# Fitting a minibinder to the loops of thymidylate synthase

A surface made largely of loops poses a mixed chemical problem: a binder must cover nonpolar side chains, satisfy exposed backbone groups and accommodate nearby charges all at once. Here that surface belongs to thymidylate synthase from a Candidatus Aenigmatarchaeota archaeon, and its partner is a 65-residue minibinder.

Target sequence, possibly one domain of the protein: MEIISQDALKAWKSVLAYVMQHGKPVHHRQRDSIDCLNLLVTVLQVAKRIEEPITALNSLGRWVYPSLEEIEECVMPTGKTRNYIYTYGPRLFNVDSKNQVDDFLIPLLKNRPETGRAVLLTWDTRHDSQASGREMPGIVAFDFKLREGALNATAFIRSNDMFFGWPANIYQTYVLQKYVAGKLGARLGAISTFSTSAHVYDDTLPHIKKILGKRMKSGDAAG

Starting binder: MLPPITIVPLKDLPALLARIRKAMDDADDDLPATLDGVSFGQVSWVEDEKAGKATVKFFPFNPGR

Here is the predicted structure of the unmutated complex.
């Protein structure tokens, strides 16, 4: 399934409505979810309203959701004013003394703008591919395509909570896209998120309905 | 029950972080961790050496799991 929207807020509302309407129940040990397999979401004007899903979550007044600065600090290696228990930044910029972003991705795109090889991995097979229940990244990889001077980004996400997770996941992808595009002198292209499990948890359904009732127009959820 | 924004003495921060890391390691699959009644997927903290305190924030989502 593919959902294409002009901005992040419309995309988020369309995804939430789609999962609620078409998702199938999954019974976990302590929690139930409604799940859609293999959901592709593309945001065409990525900078437009990119923060608004995060703002909407904060406006509910129920959770301490991360600020834009806190989310940015999780994907970037510098400028941190806070400590975090785990972040994507080290996996991208310093894993086994390798900086995938600055030492591989950016030079590759400068030298071969049309390349199909511009991939960043967050999944570490040495530490993450194990039977013990350890921390595992939800975003497994980022893929970049430079076309017609615009840098397009795709995040591959093994498991995505579309209510809590997608707003932060697309914003982190945008932060990384903006960093790379700035180094290339490129414009921002589209962002896509490919979630092989796109789900919402049953206990968040009342809050999802409130979000959809506030700013959803008839036809915006049509998939 | 811990509040989602918790302030502790700096001397107590290492023990609290150890409990947080254990709760995250013990979490079932992609489900949020739980510690003393707070459910969370991410934690941040700031140390204030002048005040001798740390502010710890528990966020409800798990961006990496």
């Amino acid at each position: 399934m593919e959902i294409i929207s002009q901005d992040a807020l419309k995309a988020w509302k369309s995804v939430l409505a789609y999962v609620m309407q078409h998702g199938k129940p999954v019974h976990h040990r302590q929690r139930d979810s409604i799940d859609c397999l293999n959901l592709l979401v593309t945001v065409l004007q990525v900078a437009k309203r990119i923060e608004e899903p995060i703002t909407a979550l904060n406006s509910l007044g129920r959770w301490v959701y991360p600020s834009l600065e806190e989310i940015e600090e999780c994907v970037m290696p510098t400028g941190k004013t806070r400590n975090y228990i785990y972040t994507y930044g080290p996996r991208l910029f310093n894993v086994d003394s390798k900086n995938q972003v600055d030492d591989f991705l950016i030079p590759l795109l400068k030298n071969r703008p049309e390349t199909g090889r511009a991939v960043l991995l967050t999944w570490d097979t040495r530490h993450d591919s194990q039977a013990s229940g350890r921390e595992m990244p939800g975003i497994v990889a980022f893929d970049f395509k430079l076309r017609e001077g615009a840098l397009n980004a795709t995040a591959f996400i093994r498991s995505n909570d579309m209510f809590f997770g997608w707003p932060a996941n697309i914003y982190q992808t945008y932060v990384l896209q903006k960093y790379v595009a700035g180094k290339l002198g490129a414009r921002l292209g589209a962002i896509s998120t490919f979630s092989t499990s796109a789900h919402v948890y049953d206990d968040t359904l009342p809050h999802i309905k409130k979000i959809l009732g506030k700013r959803m127009k008839s036809g915006d959820a049509a998939g | 029950m811990l509040p989602p924004i918790t302030i502790v003495p700096l001397k107590d921060l290492p023990a609290l972080l150890a409990r947080i890391r254990k709760a995250m390691d013990d979490a079932d699959d992609d489900l949020p961790a739980t510690l003393d009644g707070v459910s969370f997927g991410q934690v941040s903290w700031v140390e204030d050496e002048k005040a001798g305190k740390a502010t710890v924030k528990f966020f409800p989502f798990n961006p990496g799991r």

All structures and binding effects here are computed, and none has been checked by experiment. Each trial alters the baseline, the best design so far, and is judged against it.

## The binder's strands and tail

Trial 1 makes R21A/E47Q/K57E, and computed binding goes down sharply. In the baseline, binder Arg21 rests against target Ile85, binder Glu47 grazes target Asn83, and binder Lys57 forms a salt bridge with target Glu70. Reversing the lysine's charge plausibly turns attraction into repulsion, but the variant cannot be placed reliably, so the cause is uncertain.

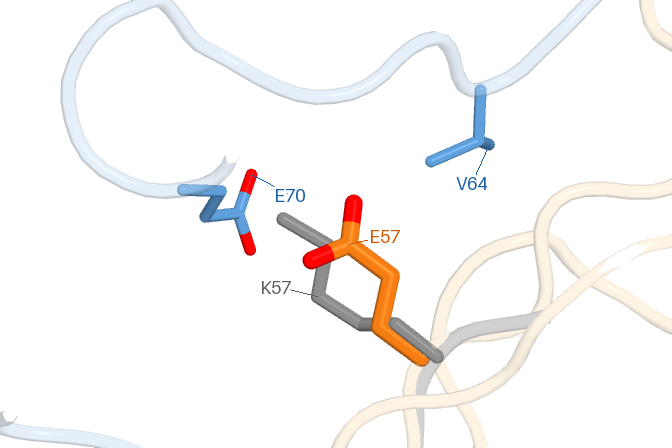
K57E near target Val64 and Glu70, with the variant overlaid on the earlier pose, the old side chain gray, the new one orange and target residues blue. In every panel, a dashed line is a polar contact in that particular model; only those that persist from model to model count as bonds in the text.

Trial 2, P32D/S39P/R65Q, leaves computed binding about level, and the baseline stays. Binder positions 32 and 39 make little or no contact either way. Binder Arg65 lies against target Tyr86 and Glu135 and shares a backbone hydrogen bond with Met136, whereas glutamine only skims the surface. A new salt bridge from binder Arg21 to target Glu135 may compensate.

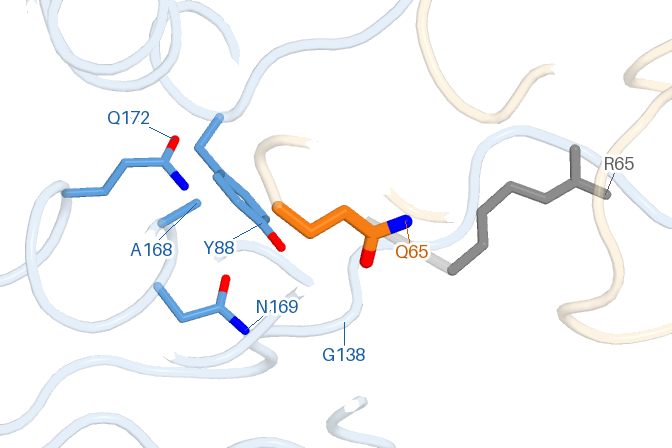
R65Q near target Tyr88, Gly138 and Asn169, with the old binder overlaid on the new pose.

With G41L/W45R/F58Y, trial 3 is far less likely to bind, by the model, and yields no dependable bound structure. In the baseline, binder Trp45 covers target Asn83, Tyr84 and Ile85, the backbone of binder Gly41 bonds to target Tyr86, and binder Phe58 is peripheral. Losing the broad indole ring or crowding the glycine's place could each be responsible.

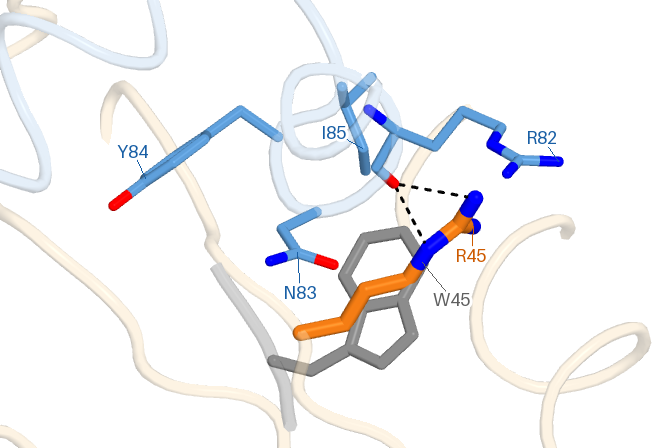
W45R beside target Arg82, Asn83, Tyr84 and Ile85.

Trial 4 tests Q42D alone, and the predicted effect is positive. Binder Gln42, on the third strand, leans on target Tyr84 and hydrogen-bonds to the backbone of Ile85 and Tyr86, which the shorter aspartate hardly reaches. These local losses do not explain the gain. The binder may settle differently, since its Ser44 now bonds to target Glu70, its Phe61 meets target Gly165 and its Arg65 bonds to the backbone of target Arg134. Q42D joins the baseline.

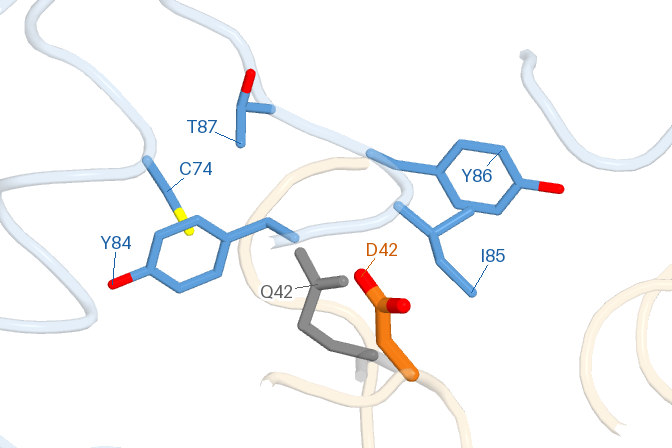
Q42D beside target Tyr84, Ile85 and Tyr86.

Trial 5 introduces M24D/D42Y/G64D, with a strongly negative predicted effect. Met24, on the binder's helix, had covered target Ile85 and Tyr86, while binder Asp42 and Gly64 lightly touched the same loop. No reliable arrangement emerges, but placing a carboxylate against nonpolar side chains is one likely cost, and losing the tail's flexible glycine may be another.

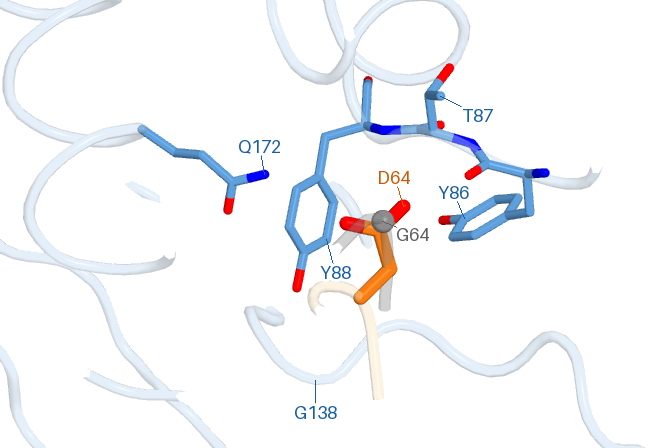
G64D near target Tyr86, Thr87 and Tyr88.

In trial 6, V46N/K57S/R65K, computed binding falls steeply. Binder position 46 still meets target Arg82, but Ser57 cannot make the salt bridge to target Glu70. Binder Lys65 trades arginine's packing against target Tyr86, Glu135 and Met136 for a hydrogen bond from its backbone to Tyr88. Since replacing Arg65 is tolerated in trial 2, the missing salt bridge is the stronger suspect.

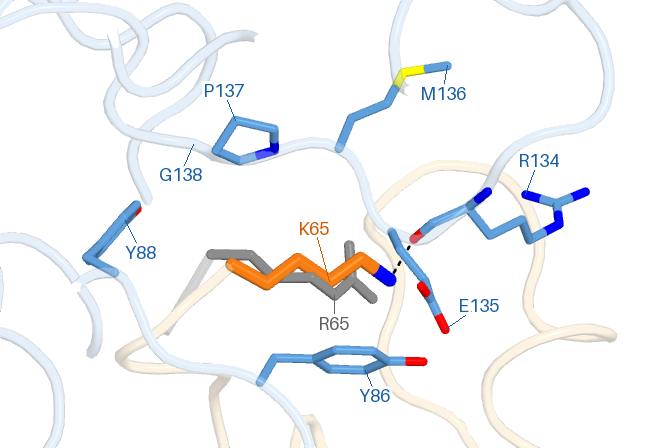
R65K among target Tyr86, Tyr88, Glu135 and Met136.

## Around target Pro66 and the arginine-bearing loops

Trial 7 combines L31V/F58M/F59R and is much less likely to bind, by the model. In the baseline, binder Leu31 touches target His28 and Arg31, Phe58 makes little contact, and binder Phe59 lies across target Tyr65, Pro66 and Glu70. Arginine may suit those rings poorly despite the nearby acid, though there is no trustworthy pose to show it.

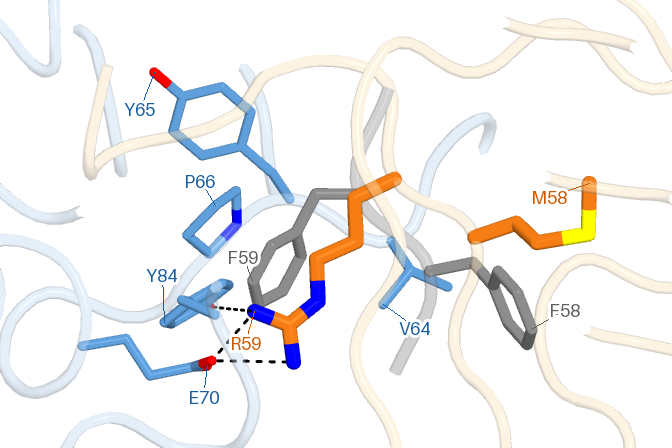
F59R/F58M near target Val64, Tyr65, Pro66 and Glu70.

Trial 8 isolates F59L, and computed binding goes down by a large margin. The binder's leucine keeps contact with target Pro66 and reaches Tyr84, but lets go of Tyr65 and Glu70. In this baseline, the smaller side chain apparently cannot replace the ring's coverage.

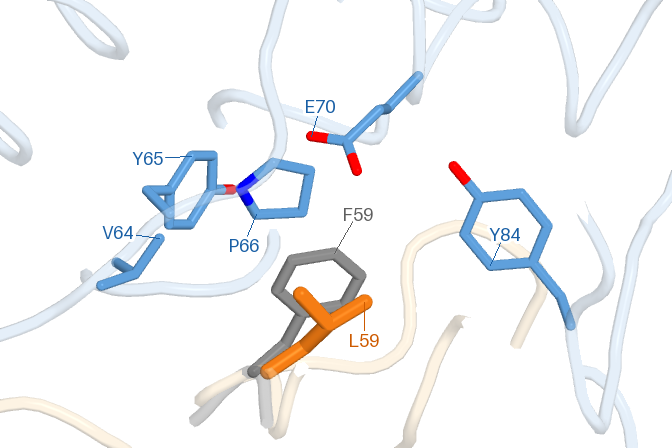
F59L beside target Tyr65, Pro66, Glu70 and Tyr84.

For trial 9, V8I/L31D/P60V, computed binding goes up. Binder Asp31 forms a salt bridge with target Arg31, where leucine offered only packing, and its backbone bonds to target Arg134. Binder Val60 keeps proline's contacts with target Trp63 and Phe164 and adds a backbone hydrogen bond with Val64, plausibly because valine has the amide hydrogen that proline lacks. Binder position 8 has no lasting contact. The credit cannot be divided, and all three changes carry forward.

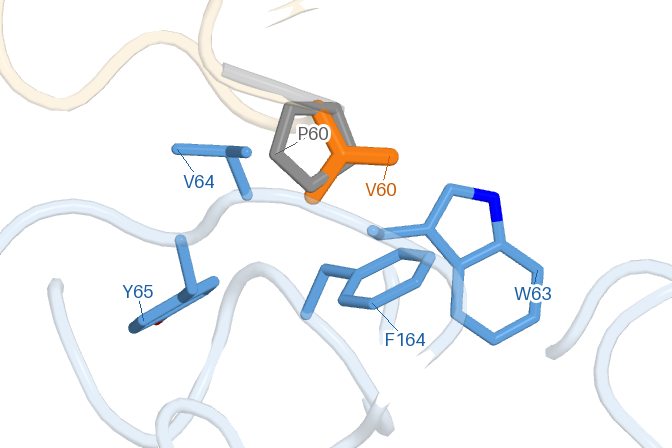
P60V beside target Trp63, Val64, Tyr65 and Phe164.

Trial 10 makes E47D/F59N/F61V, and the predicted effect is negative. Binder Asn59 hydrogen-bonds to target Glu70 but gives up Val64 and Tyr65. Binder Val61 stays against target Tyr65 and Phe164, yet no longer reaches Gly165 and Ala168, while binder position 47 remains marginal. Reduced nonpolar coverage probably outweighs the new bond.

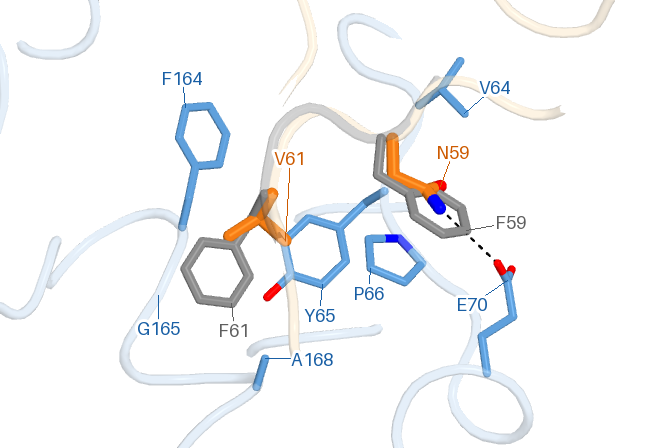
F61V/F59N near target Tyr65, Glu70, Phe164 and Ala168.

N62P/P63L/R65S, in trial 11, makes the design less likely to bind, by the model. Binder position 62 loses a faint contact, and binder Leu63 reaches target Tyr84 but leaves Ile71. Binder Ser65 bonds to the backbone of target Met136, giving up arginine's contacts with Arg134 and Gly138. The salt bridge from binder Asp30 to target Arg158 also disappears, so the cost may extend beyond the tail.

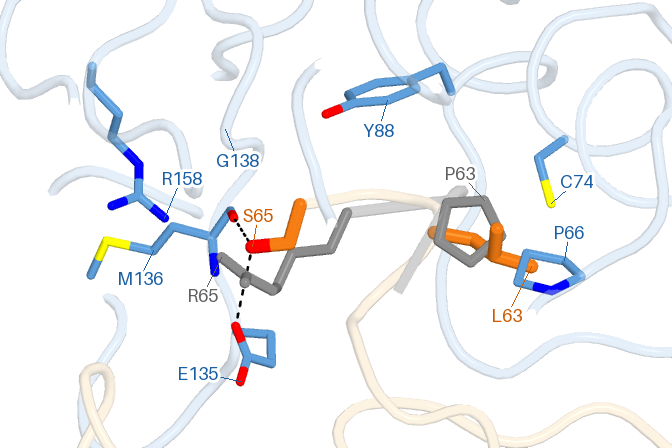
R65S/P63L near target Pro66, Cys74, Tyr88 and Met136.

## Target Glu70 and the neighboring loops

Trial 12 brings R21V/D42F/S44T, and computed binding drops markedly. Binder Val21 scarcely reaches target Ile85, on which the longer arginine rested. Binder Phe42 gains packing against target Cys74 and Tyr84, but binder Thr44 lacks serine's hydrogen bond to target Glu70. Binder Asp30 again loses target Arg158, suggesting that the overall fit has shifted.

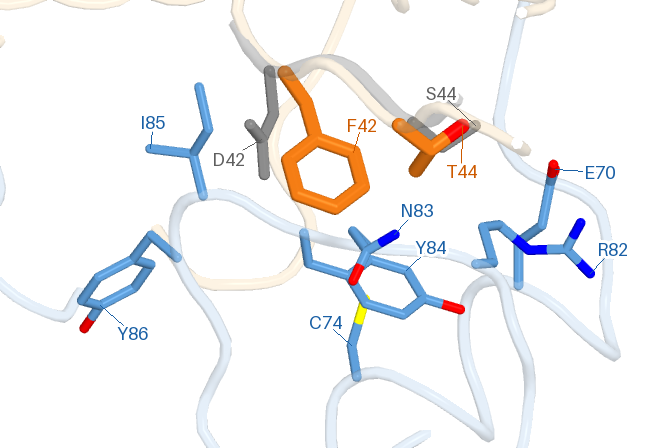
S44T/D42F near target Glu70, Cys74, Arg82 and Tyr84.

In trial 13, P32A/K57M/F59H has a large negative predicted effect. Binder His59 hydrogen-bonds to target Glu70, but binder Met57 forfeits the salt bridge there. Binder Ala32 loses proline's packing against target Arg31, and binder Asp30 and Asp31 lose their bonds to that arginine. Broken charge pairs in separate regions are a reasonable explanation.

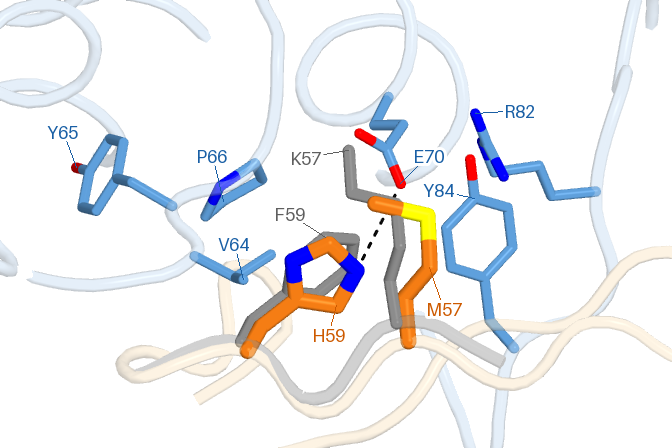
F59H/K57M near target Val64, Pro66 and Glu70.

Trial 14 makes E47P/F59L/N62P, and the design is more likely to bind, by the model. Neither new proline makes much contact, and binder Leu59 retains only target Pro66 from phenylalanine's partners. The gains lie elsewhere: the backbone of binder Met24 bonds to target Arg134, and binder Asp42 presses against target Ile85 and bonds to its backbone. The prolines may favor a better-fitting backbone shape. All three changes enter the baseline, although F59L alone and N62P in other company lower computed binding in earlier trials. A change's effect can depend on the rest of the sequence.

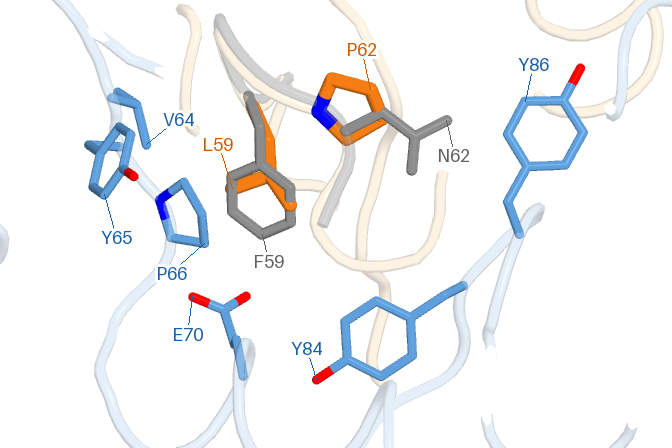
F59L/N62P near target Tyr65, Pro66, Glu70 and Tyr86.

With R21P/D42P/L59F in trial 15, computed binding goes far down. Binder Phe59 recovers its broad contacts, but binder Pro21 leaves target Ile85, and binder Pro42 loses aspartate's hydrogen bonds to the backbone of target Ile85 and Tyr86. Proline may also distort the binder's helix, which would fit Met24 losing its hold on target Ile85 and Arg134.

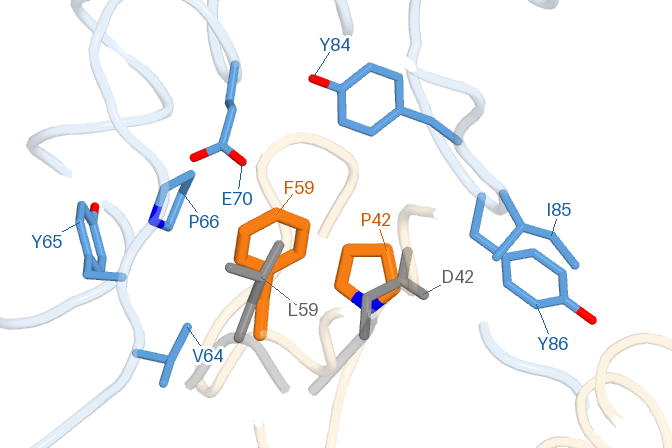
L59F/D42P near target Pro66, Glu70, Ile85 and Tyr86.

## The aromatic patch at target Phe164

Trial 16 applies F58L/L59D/F61N, and the predicted effect is severely negative. Binder Phe58 had little contact, but Leu59 covered target Pro66, and binder Phe61 nestled among target Tyr65, Phe164, Gly165 and Ala168. The variant finds no convincing placement, plausibly because polar side chains gain little by shedding water against this mostly nonpolar surface.

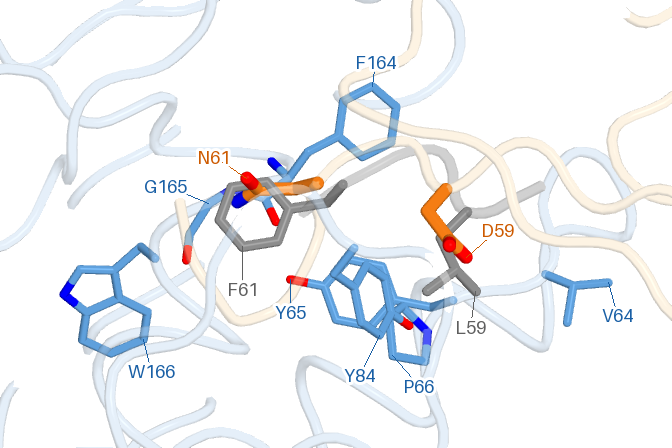
F61N/L59D near target Tyr65, Pro66, Phe164 and Gly165.

Trial 17 makes P3D/I8V/V60P, and computed binding goes down. Binder positions 3 and 8 have no persistent contact before or after. Binder Pro60 still touches target Trp63 and Phe164 but loses Tyr65 and the backbone bond with Val64, and binder Ser44 releases target Glu70. This supports, without isolating, a role for the amide hydrogen at position 60.

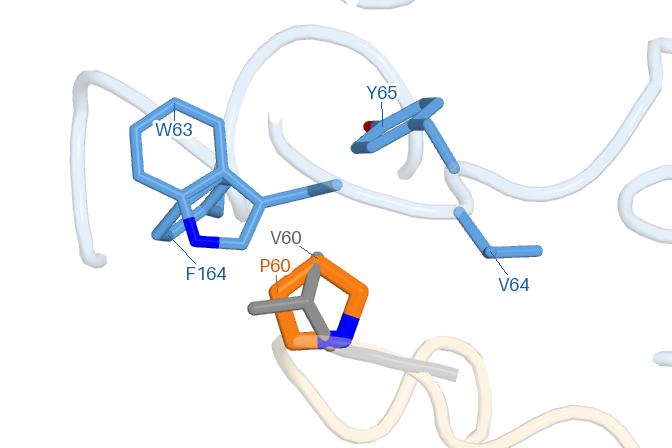
V60P beside target Trp63, Val64, Tyr65 and Phe164.

## The interface as a whole

The best design comes from trial 14 and carries V8I/L31D/Q42D/E47P/F59L/P60V/N62P. Its computed binding is far above that of the start, and its interface is predicted with confidence.

Final binder: MLPPITIIPLKDLPALLARIRKAMDDADDDDPATLDGVSFGDVSWVPDEKAGKATVKFLVFPPGR

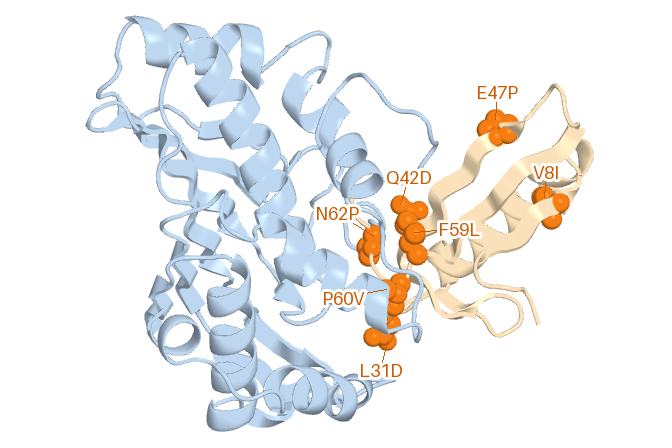
The whole final complex, with the target pale blue, the binder pale orange and side chains that differ from the start as orange spheres.

The predictions favor a binder that combines nonpolar coverage with matched charges. Binder Met24 and Trp45, helped by the long side chain of Arg21, cover the target loop around Ile85. A large aromatic at binder position 61 fills the patch at target Phe164, and position 60 appears to want a nonpolar residue whose backbone can bond to target Val64. Position 59 favors a hydrophobic side chain, with the choice of leucine or phenylalanine depending on context.

Around these contacts, the predictions favor aspartates at binder positions 28, 30 and 31 facing target Arg29, Arg158 and Arg31, binder Lys57 and Ser44 facing target Glu70, and binder Asp42 beside the backbone of target Ile85 and Tyr86. Mostly on the evidence of combined changes, they disfavor removing the positive charge at binder position 57, putting polar or charged residues at 24, 45, 59 or 61, and placing proline at 21, 42 or 60.